# Shaping a nanobody against a NIPSNAP domain

The target is a NIPSNAP domain-containing protein from a Saprospiraceae bacterium, possibly just one domain of it: MYIARDTFHIQFGAFKNVLPGLRAAISQNLFPAAGTKILTDFTGESYRIIIEMQFNTLAEYENMLVNGMKDPAWQAWYEGFKPHVKSSNRELLKLIEM

The starting nanobody is: QVQLVESGGGLVQVGGSLRLSCVVSGSFYSNGRLGWYRQAPGKRREMVADIDFSGATEYAGSVKGRFTISRDNAKKTSYLQMNNVKPEDTGVYYCRLDGNRDYWGQGTQVTVSS

Computed backbone of the complex, before any changes:
Amino acid sequence: MYIARDTFHIQFGAFKNVLPGLRAAISQNLFPAAGTKILTDFTGESYRIIIEMQFNTLAEYENMLVNGMKDPAWQAWYEGFKPHVKSSNRELLKLIEM
Amino acid sequence: QVQLVESGGGLVQVGGSLRLSCVVSGSFYSNGRLGWYRQAPGKRREMVADIDFSGATEYAGSVKGRFTISRDNAKKTSYLQMNNVKPEDTGVYYCRLDGNRDYWGQGTQVTVSS
Repeated sequence: MYIARDTFHIQFGAFKNVLPGLRAAISQNLFPAAGTKILTDFTGESYRIIIEMQFNTLAEYENMLVNGMKDPAWQAWYEGFKPHVKSSNRELLKLIEM
Repeated sequence: QVQLVESGGGLVQVGGSLRLSCVVSGSFYSNGRLGWYRQAPGKRREMVADIDFSGATEYAGSVKGRFTISRDNAKKTSYLQMNNVKPEDTGVYYCRLDGNRDYWGQGTQVTVSS
């Protein structure tokens, strides 16, 4: 089990500009993985949006990267999202089952 | 919005064949697993067949060798070919997409008559 975590640093004051589009993207299955979570700072830096997705295999993750970004609906969402993003980073984490 | 629409259900004689189709509208992500489930009167919904993004298939033991699942990603469509149908195959057949949540169709009735 793998967790893909995308951290987006949003422009100051832009949360209200991006949240409606994120809600629509979720309803359209544009982040098509089980356990998808949208997180923001409770404390800390502020103005981060964190998207976590779960994958059973690395092949599923690679397919999402290659084919997800080709989806016209995803591209439309991303076009409206990215002007509000200062920077981003991506982590791929392995879930330790306890 | 993601919608799943089943078609192809109806009345079929024992030993006959029927082909069900499921069209996914909206954003269809090829990573998702497509499945067919069925519910007979008074029974729980059960898995019939499942196919992943690579084309790997799984079947319930009761339908193995008689039913074939396939997918056409370009048409955003899943197919269930039902051959040599039996009375116990009667039920409502539902299409499922495993995405960020479970997406289900409204179902199509299949009735096997003698």

The target site comprises a loop from Asn29 to Ala34, the helix end before it, and a helical stretch including Ala59, Glu60 and Asn63. Numbering is sequential along each chain, not by an antibody scheme. All structures and outcomes here are predicted by a model rather than measured.

## 1. What do S27Q, S30L and F53L do together?

They are predicted to make binding much weaker than at the start. Originally, binder Ser27 and Ser30 (CDR1) meet target Gln28 and Asn63/Asn67 respectively, while Phe53 (CDR2) rests against target Ala59, Glu60 and Asn63. The variant has no reliable placement, and no single change can be blamed.

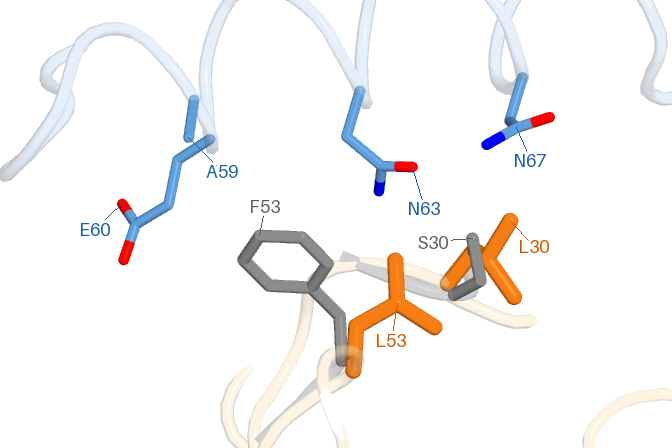
F53L and S30L near target Ala59, Glu60, Asn63 and Asn67, with old side chains gray, new ones orange and target residues blue. Dashes in these pictures mark polar contacts in a single prediction; the text goes by what most predictions agree on, which may be fewer bonds.

## 2. What happens with G32N in CDR1?

G32N is expected to enhance affinity and becomes the current lead. Glycine made no lasting contact, whereas asparagine hydrogen-bonds to target Asn29 and the backbone of Pro32. Its short amide seems suited to this loop's polar groups. Binder Tyr29 and Asn31 also gain contacts.

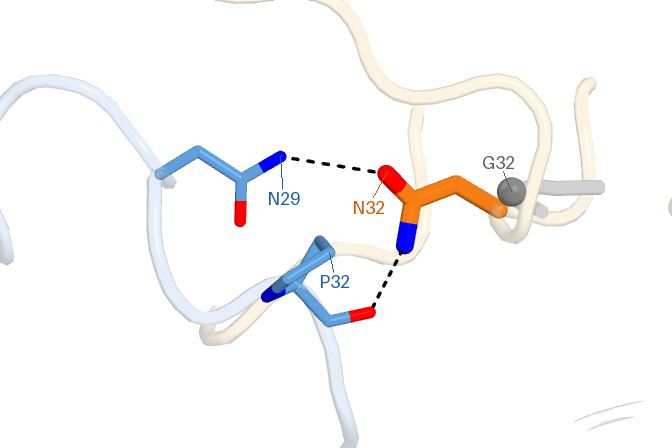
G32N beside target Asn29 and Pro32.

## 3. How does F28I fare in CDR1?

It brings a large predicted loss. Binder Phe28 only grazes target Asp71, which does little to explain why the isoleucine variant cannot be placed with confidence.

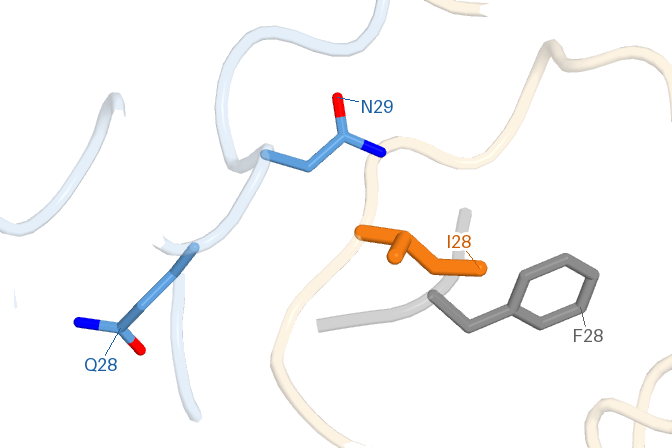
F28I overlaid on the earlier pose, near target Gln28 and Asn29.

## 4. What does F53N do?

F53N is expected to hurt greatly, and its binding mode is unresolved. A small amide probably cannot replace the ring's broad contact with target Ala59, Glu60 and Asn63.

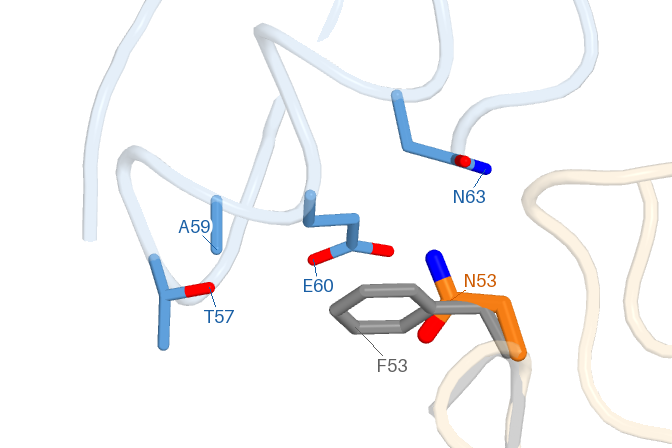
F53N overlaid on the earlier pose, near target Ala59, Glu60 and Asn63.

## 5. What about Y29L, F53D and G99I?

This combination is predicted to bind far more weakly, without a dependable pose. It removes the binder's Tyr29 ring from target Pro32, Asn67, Gly68 and Asp71, puts an acid near target Glu60, and enlarges a CDR3 glycine. Any of these could contribute.

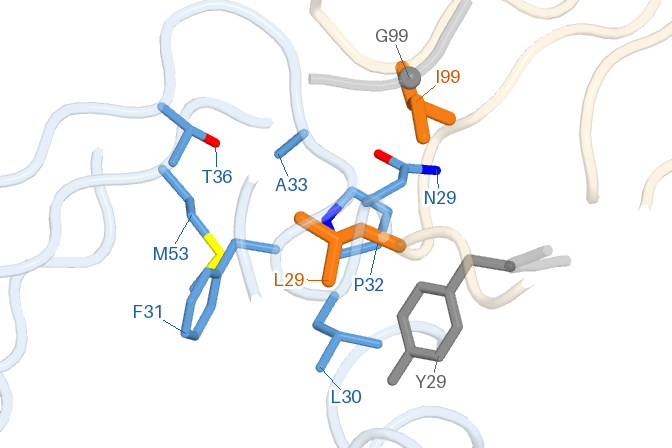
Y29L and G99I overlaid on the earlier pose, near target Asn29, Pro32 and Ala33.

## 6. How does N31I compare in CDR1?

Predicted affinity is about the same, so the current lead stays. Binder Asn31 hydrogen-bonds to target Asn63 and the backbones of Glu60 and Met64, which isoleucine's side chain cannot do. The nanobody shifts, and new backbone bonds to target Asn56, Asn29 and Pro32 may compensate.

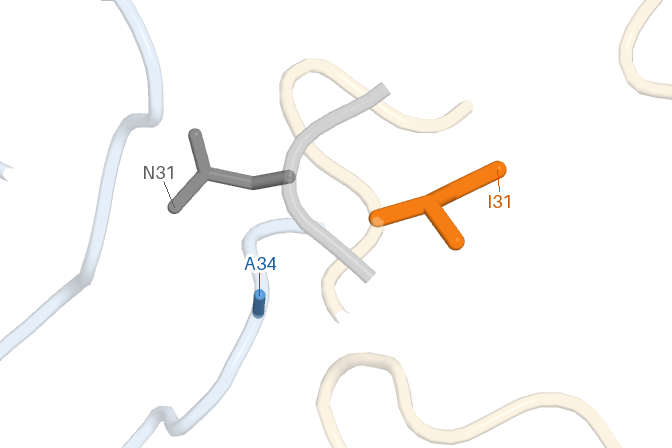
N31I near target Ala34, with the old binder overlaid on the new pose.

## 7. What comes of F28I, Y29F and E58K?

Together they give a predicted gain, and all three are carried forward. Binder Ile28 now nestles among target Leu30, Pro32, Gly68, Asp71 and Trp74, a largely nonpolar patch suited to an aliphatic side chain. Binder Phe29 gives up the tyrosine's contacts, and position 58 (CDR2) has no steady contact before or after.

Elsewhere, binder Ser27 trades target Gln28 and Asp71 for Asn29, and framework Lys76 forms a salt bridge with target Asp71. Since F28I alone was expected to hurt, its effect evidently depends on one or both companions.

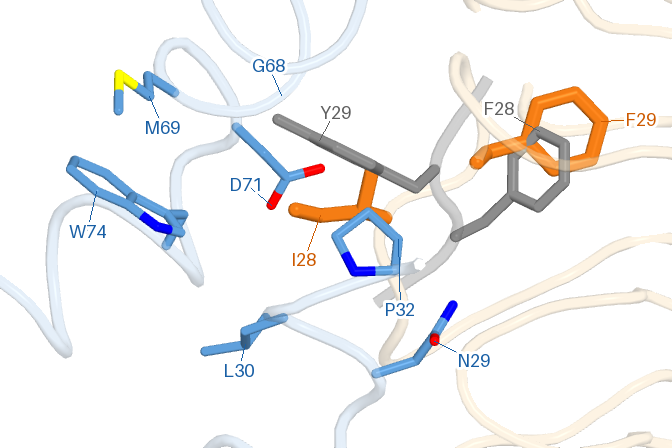
Y29F and F28I near target Leu30, Pro32, Gly68, Asp71 and Trp74.

## 8. What follows from D52T in CDR2?

D52T is expected to reduce affinity sharply, and no convincing complex emerges. Binder Asp52 has no steady target contact, so the interface offers no explanation.

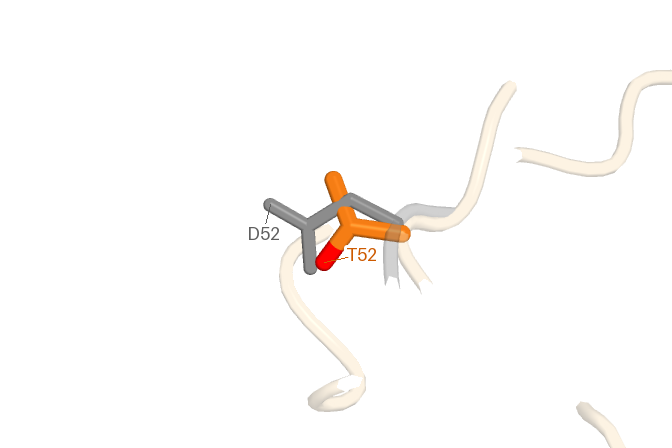
D52T overlaid on the earlier pose, with no target residue close enough to draw.

## 9. How does F53L do alone?

The predicted loss is large and the pose uncertain. Leucine remains hydrophobic, suggesting that target Ala59, Glu60 and Asn63 favor a flat aromatic face over hydrophobicity alone.

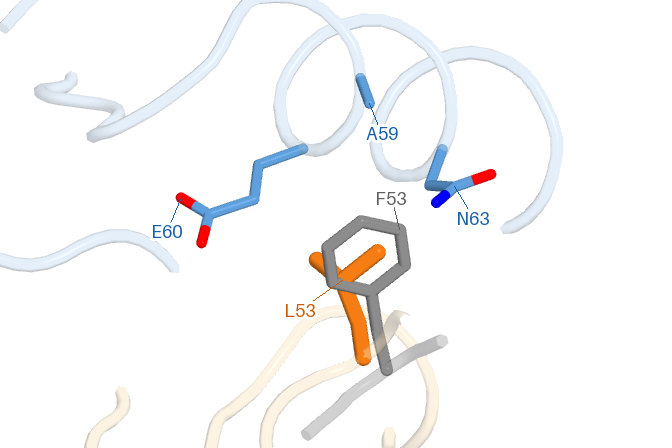
F53L beside target Ala59, Glu60 and Asn63.

## 10. What is the effect of G99E in CDR3?

Binding is predicted to be much weaker, with no trustworthy placement. Binder Gly99 skims target Asn29, Pro32, Ala33 and Ala34, where there may be little room for a side chain.

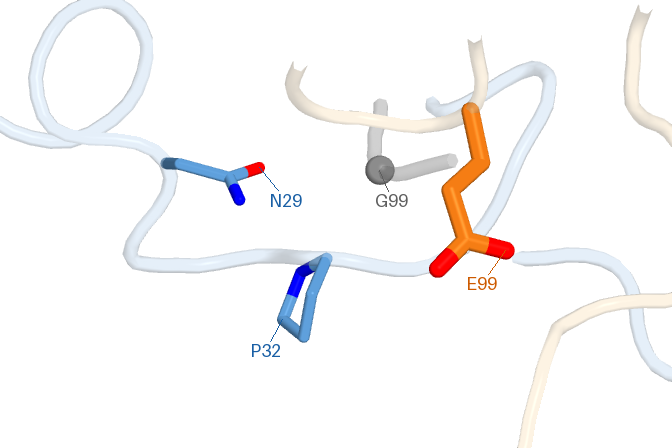
G99E beside target Asn29 and Pro32.

## 11. How do G26W, N32R and G99L fare?

The trio is expected to hurt badly and leaves the docking unsettled. Two binder glycines close to the target become bulky, and the Asn32 amide that bonds to target Asn29 and Pro32 is replaced. These effects cannot be separated.

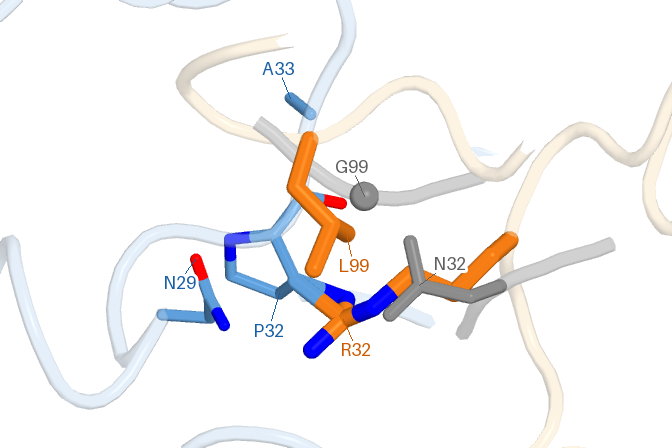
G99L and N32R near target Asn29, Pro32 and Ala33.

## 12. What does S27V do in CDR1?

S27V brings a steep predicted loss and no reliable pose. Binder Ser27 hydrogen-bonds to target Asn29, and valine, though similar in size, has no hydroxyl, which may be the reason.

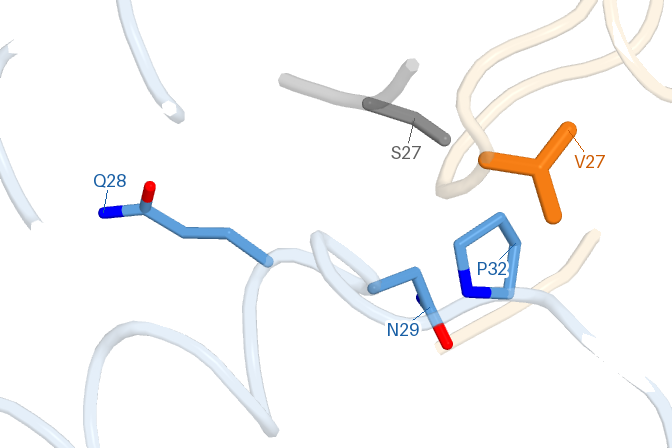
S27V near target Gln28, Asn29 and Pro32.

## 13. What about N32F?

This design is predicted to bind far more weakly, in no clear orientation. Phenylalanine cannot make asparagine's hydrogen bonds to target Asn29 and Pro32, and its bulk may crowd that loop.

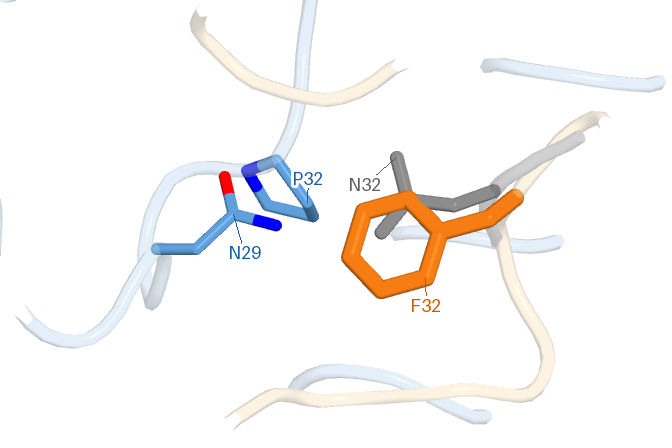
N32F beside target Asn29 and Pro32.

## 14. How does F53V compare?

F53V is expected to reduce affinity. Valine still reaches target Asn63 but not Ala59 or Glu60, and binder Asn31 loses its bonds to target Asn63 and Met64. Why this smaller residue costs less than leucine is unclear.

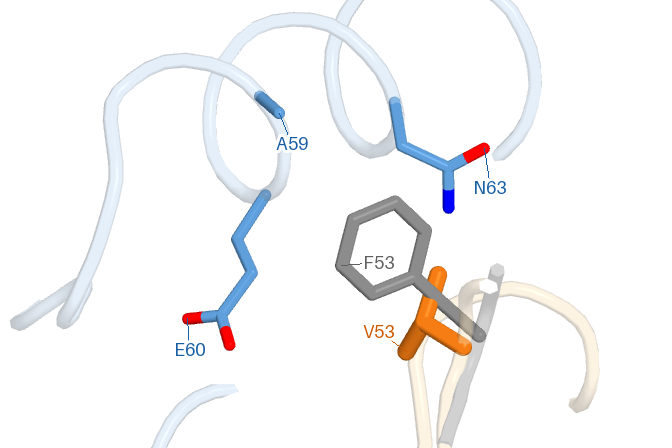
F53V beside target Ala59, Glu60 and Asn63.

## 15. What happens with N100I in CDR3?

A large loss is predicted, and the complex is poorly defined. Binder Asn100 hydrogen-bonds to the backbone of target Ile26 and lies against Asn29. A nonpolar side chain would forfeit that bond at the helix end.

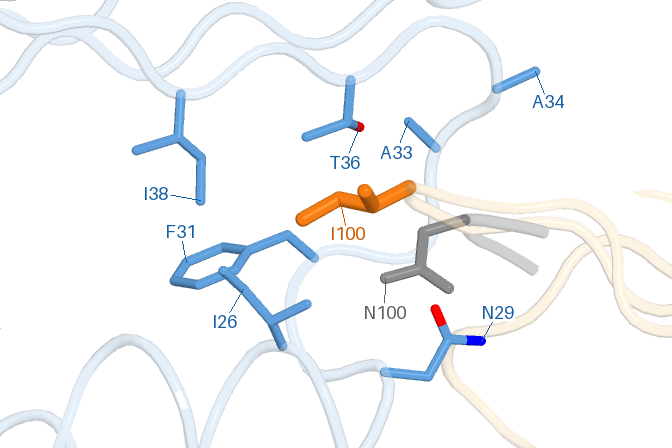
N100I near target Ile26, Asn29 and Phe31.

## 16. What does I28E do?

It is expected to hurt severely, leaving no credible pose. Glutamate would bring a charge against target Leu30, Pro32 and Trp74, and might also repel target Asp71.

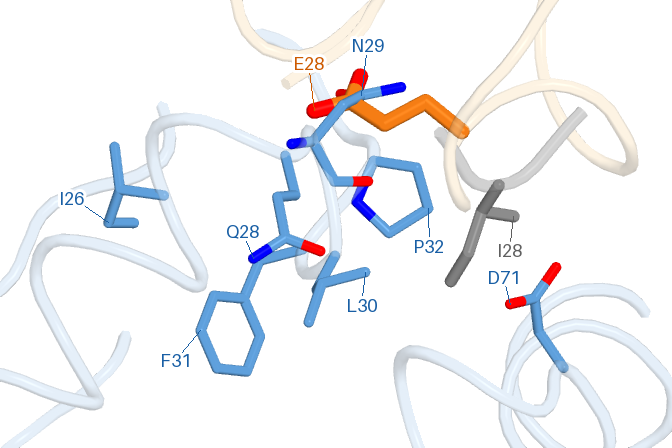
I28E overlaid on the earlier pose, near target Leu30, Pro32 and Asp71.

## 17. What comes of I28F, N32F and D102P?

Predicted binding is much weaker, and the placement is doubtful. The binder loses Ile28 from the nonpolar patch and Asn32's hydrogen bonds, while Asp102 (CDR3) had no steady contact. N32F alone gave a large predicted loss, so the other changes cannot be judged.

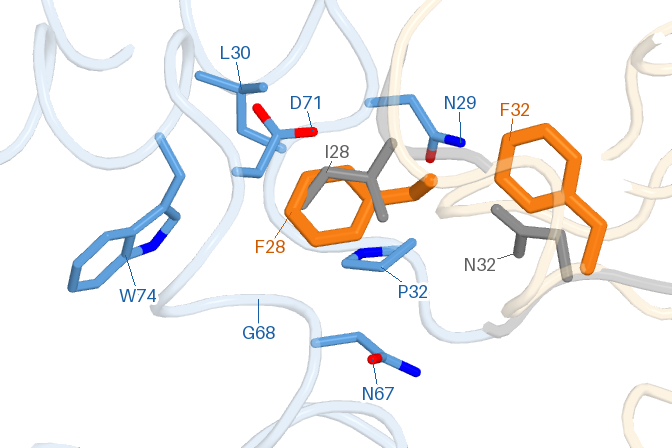
I28F and N32F near target Asn29, Leu30, Pro32 and Trp74.

## 18. How does G26E fare in CDR1?

G26E is expected to reduce affinity greatly, with no settled binding mode. Binder Gly26 only brushes target Gln28, so contacts explain little; the loop may need glycine's flexibility.

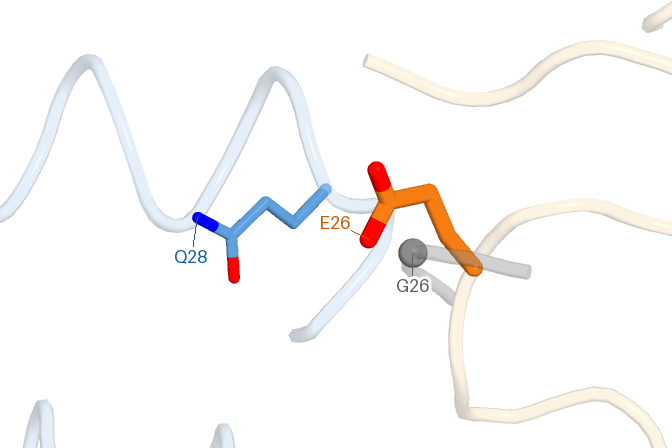
G26E beside target Gln28.

## 19. What is the effect of D98E in CDR3?

D98E is predicted to bind more tightly and is kept. Aspartate had no steady contact, and the longer glutamate just reaches target Pro32, too light a touch to explain the gain.

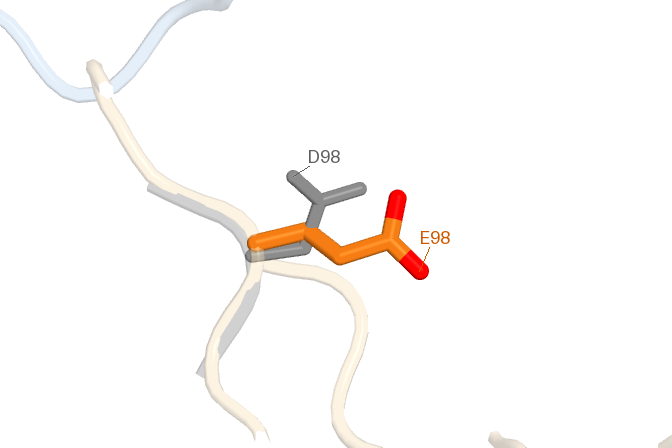
D98E, with no target residue close enough to draw.

## What does this target want from a binder?

Design 19 is the overall best, carrying F28I, Y29F, G32N, E58K and D98E. It is predicted to bind much more tightly than the start, with moderate confidence in its interface: QVQLVESGGGLVQVGGSLRLSCVVSGSIFSNNRLGWYRQAPGKRREMVADIDFSGATKYAGSVKGRFTISRDNAKKTSYLQMNNVKPEDTGVYYCRLEGNRDYWGQGTQVTVSS

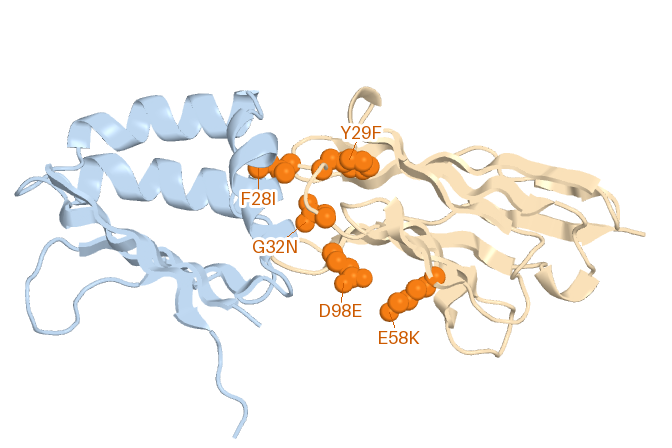
The final complex, with the target pale blue, the binder pale orange and changed side chains as orange spheres.

The predictions favor small polar side chains around target Asn29: binder Ser27, Asn32 and Asn100, with the two asparagines also bonding to the target backbone. They favor phenylalanine at binder position 53, against target Ala59, Glu60 and Asn63. Isoleucine at binder position 28 suits the patch around target Leu30, Pro32 and Trp74, though its gain appears only alongside Y29F and E58K. Binder Lys76 pairs with target Asp71, and glutamate is preferred to aspartate at binder position 98.

In the binder, the predictions argue against nonpolar replacements at 27, 32 and 100, losing the ring at 53, an acid at 28, enlarging Gly26 or Gly99, and swapping Asp52 for threonine.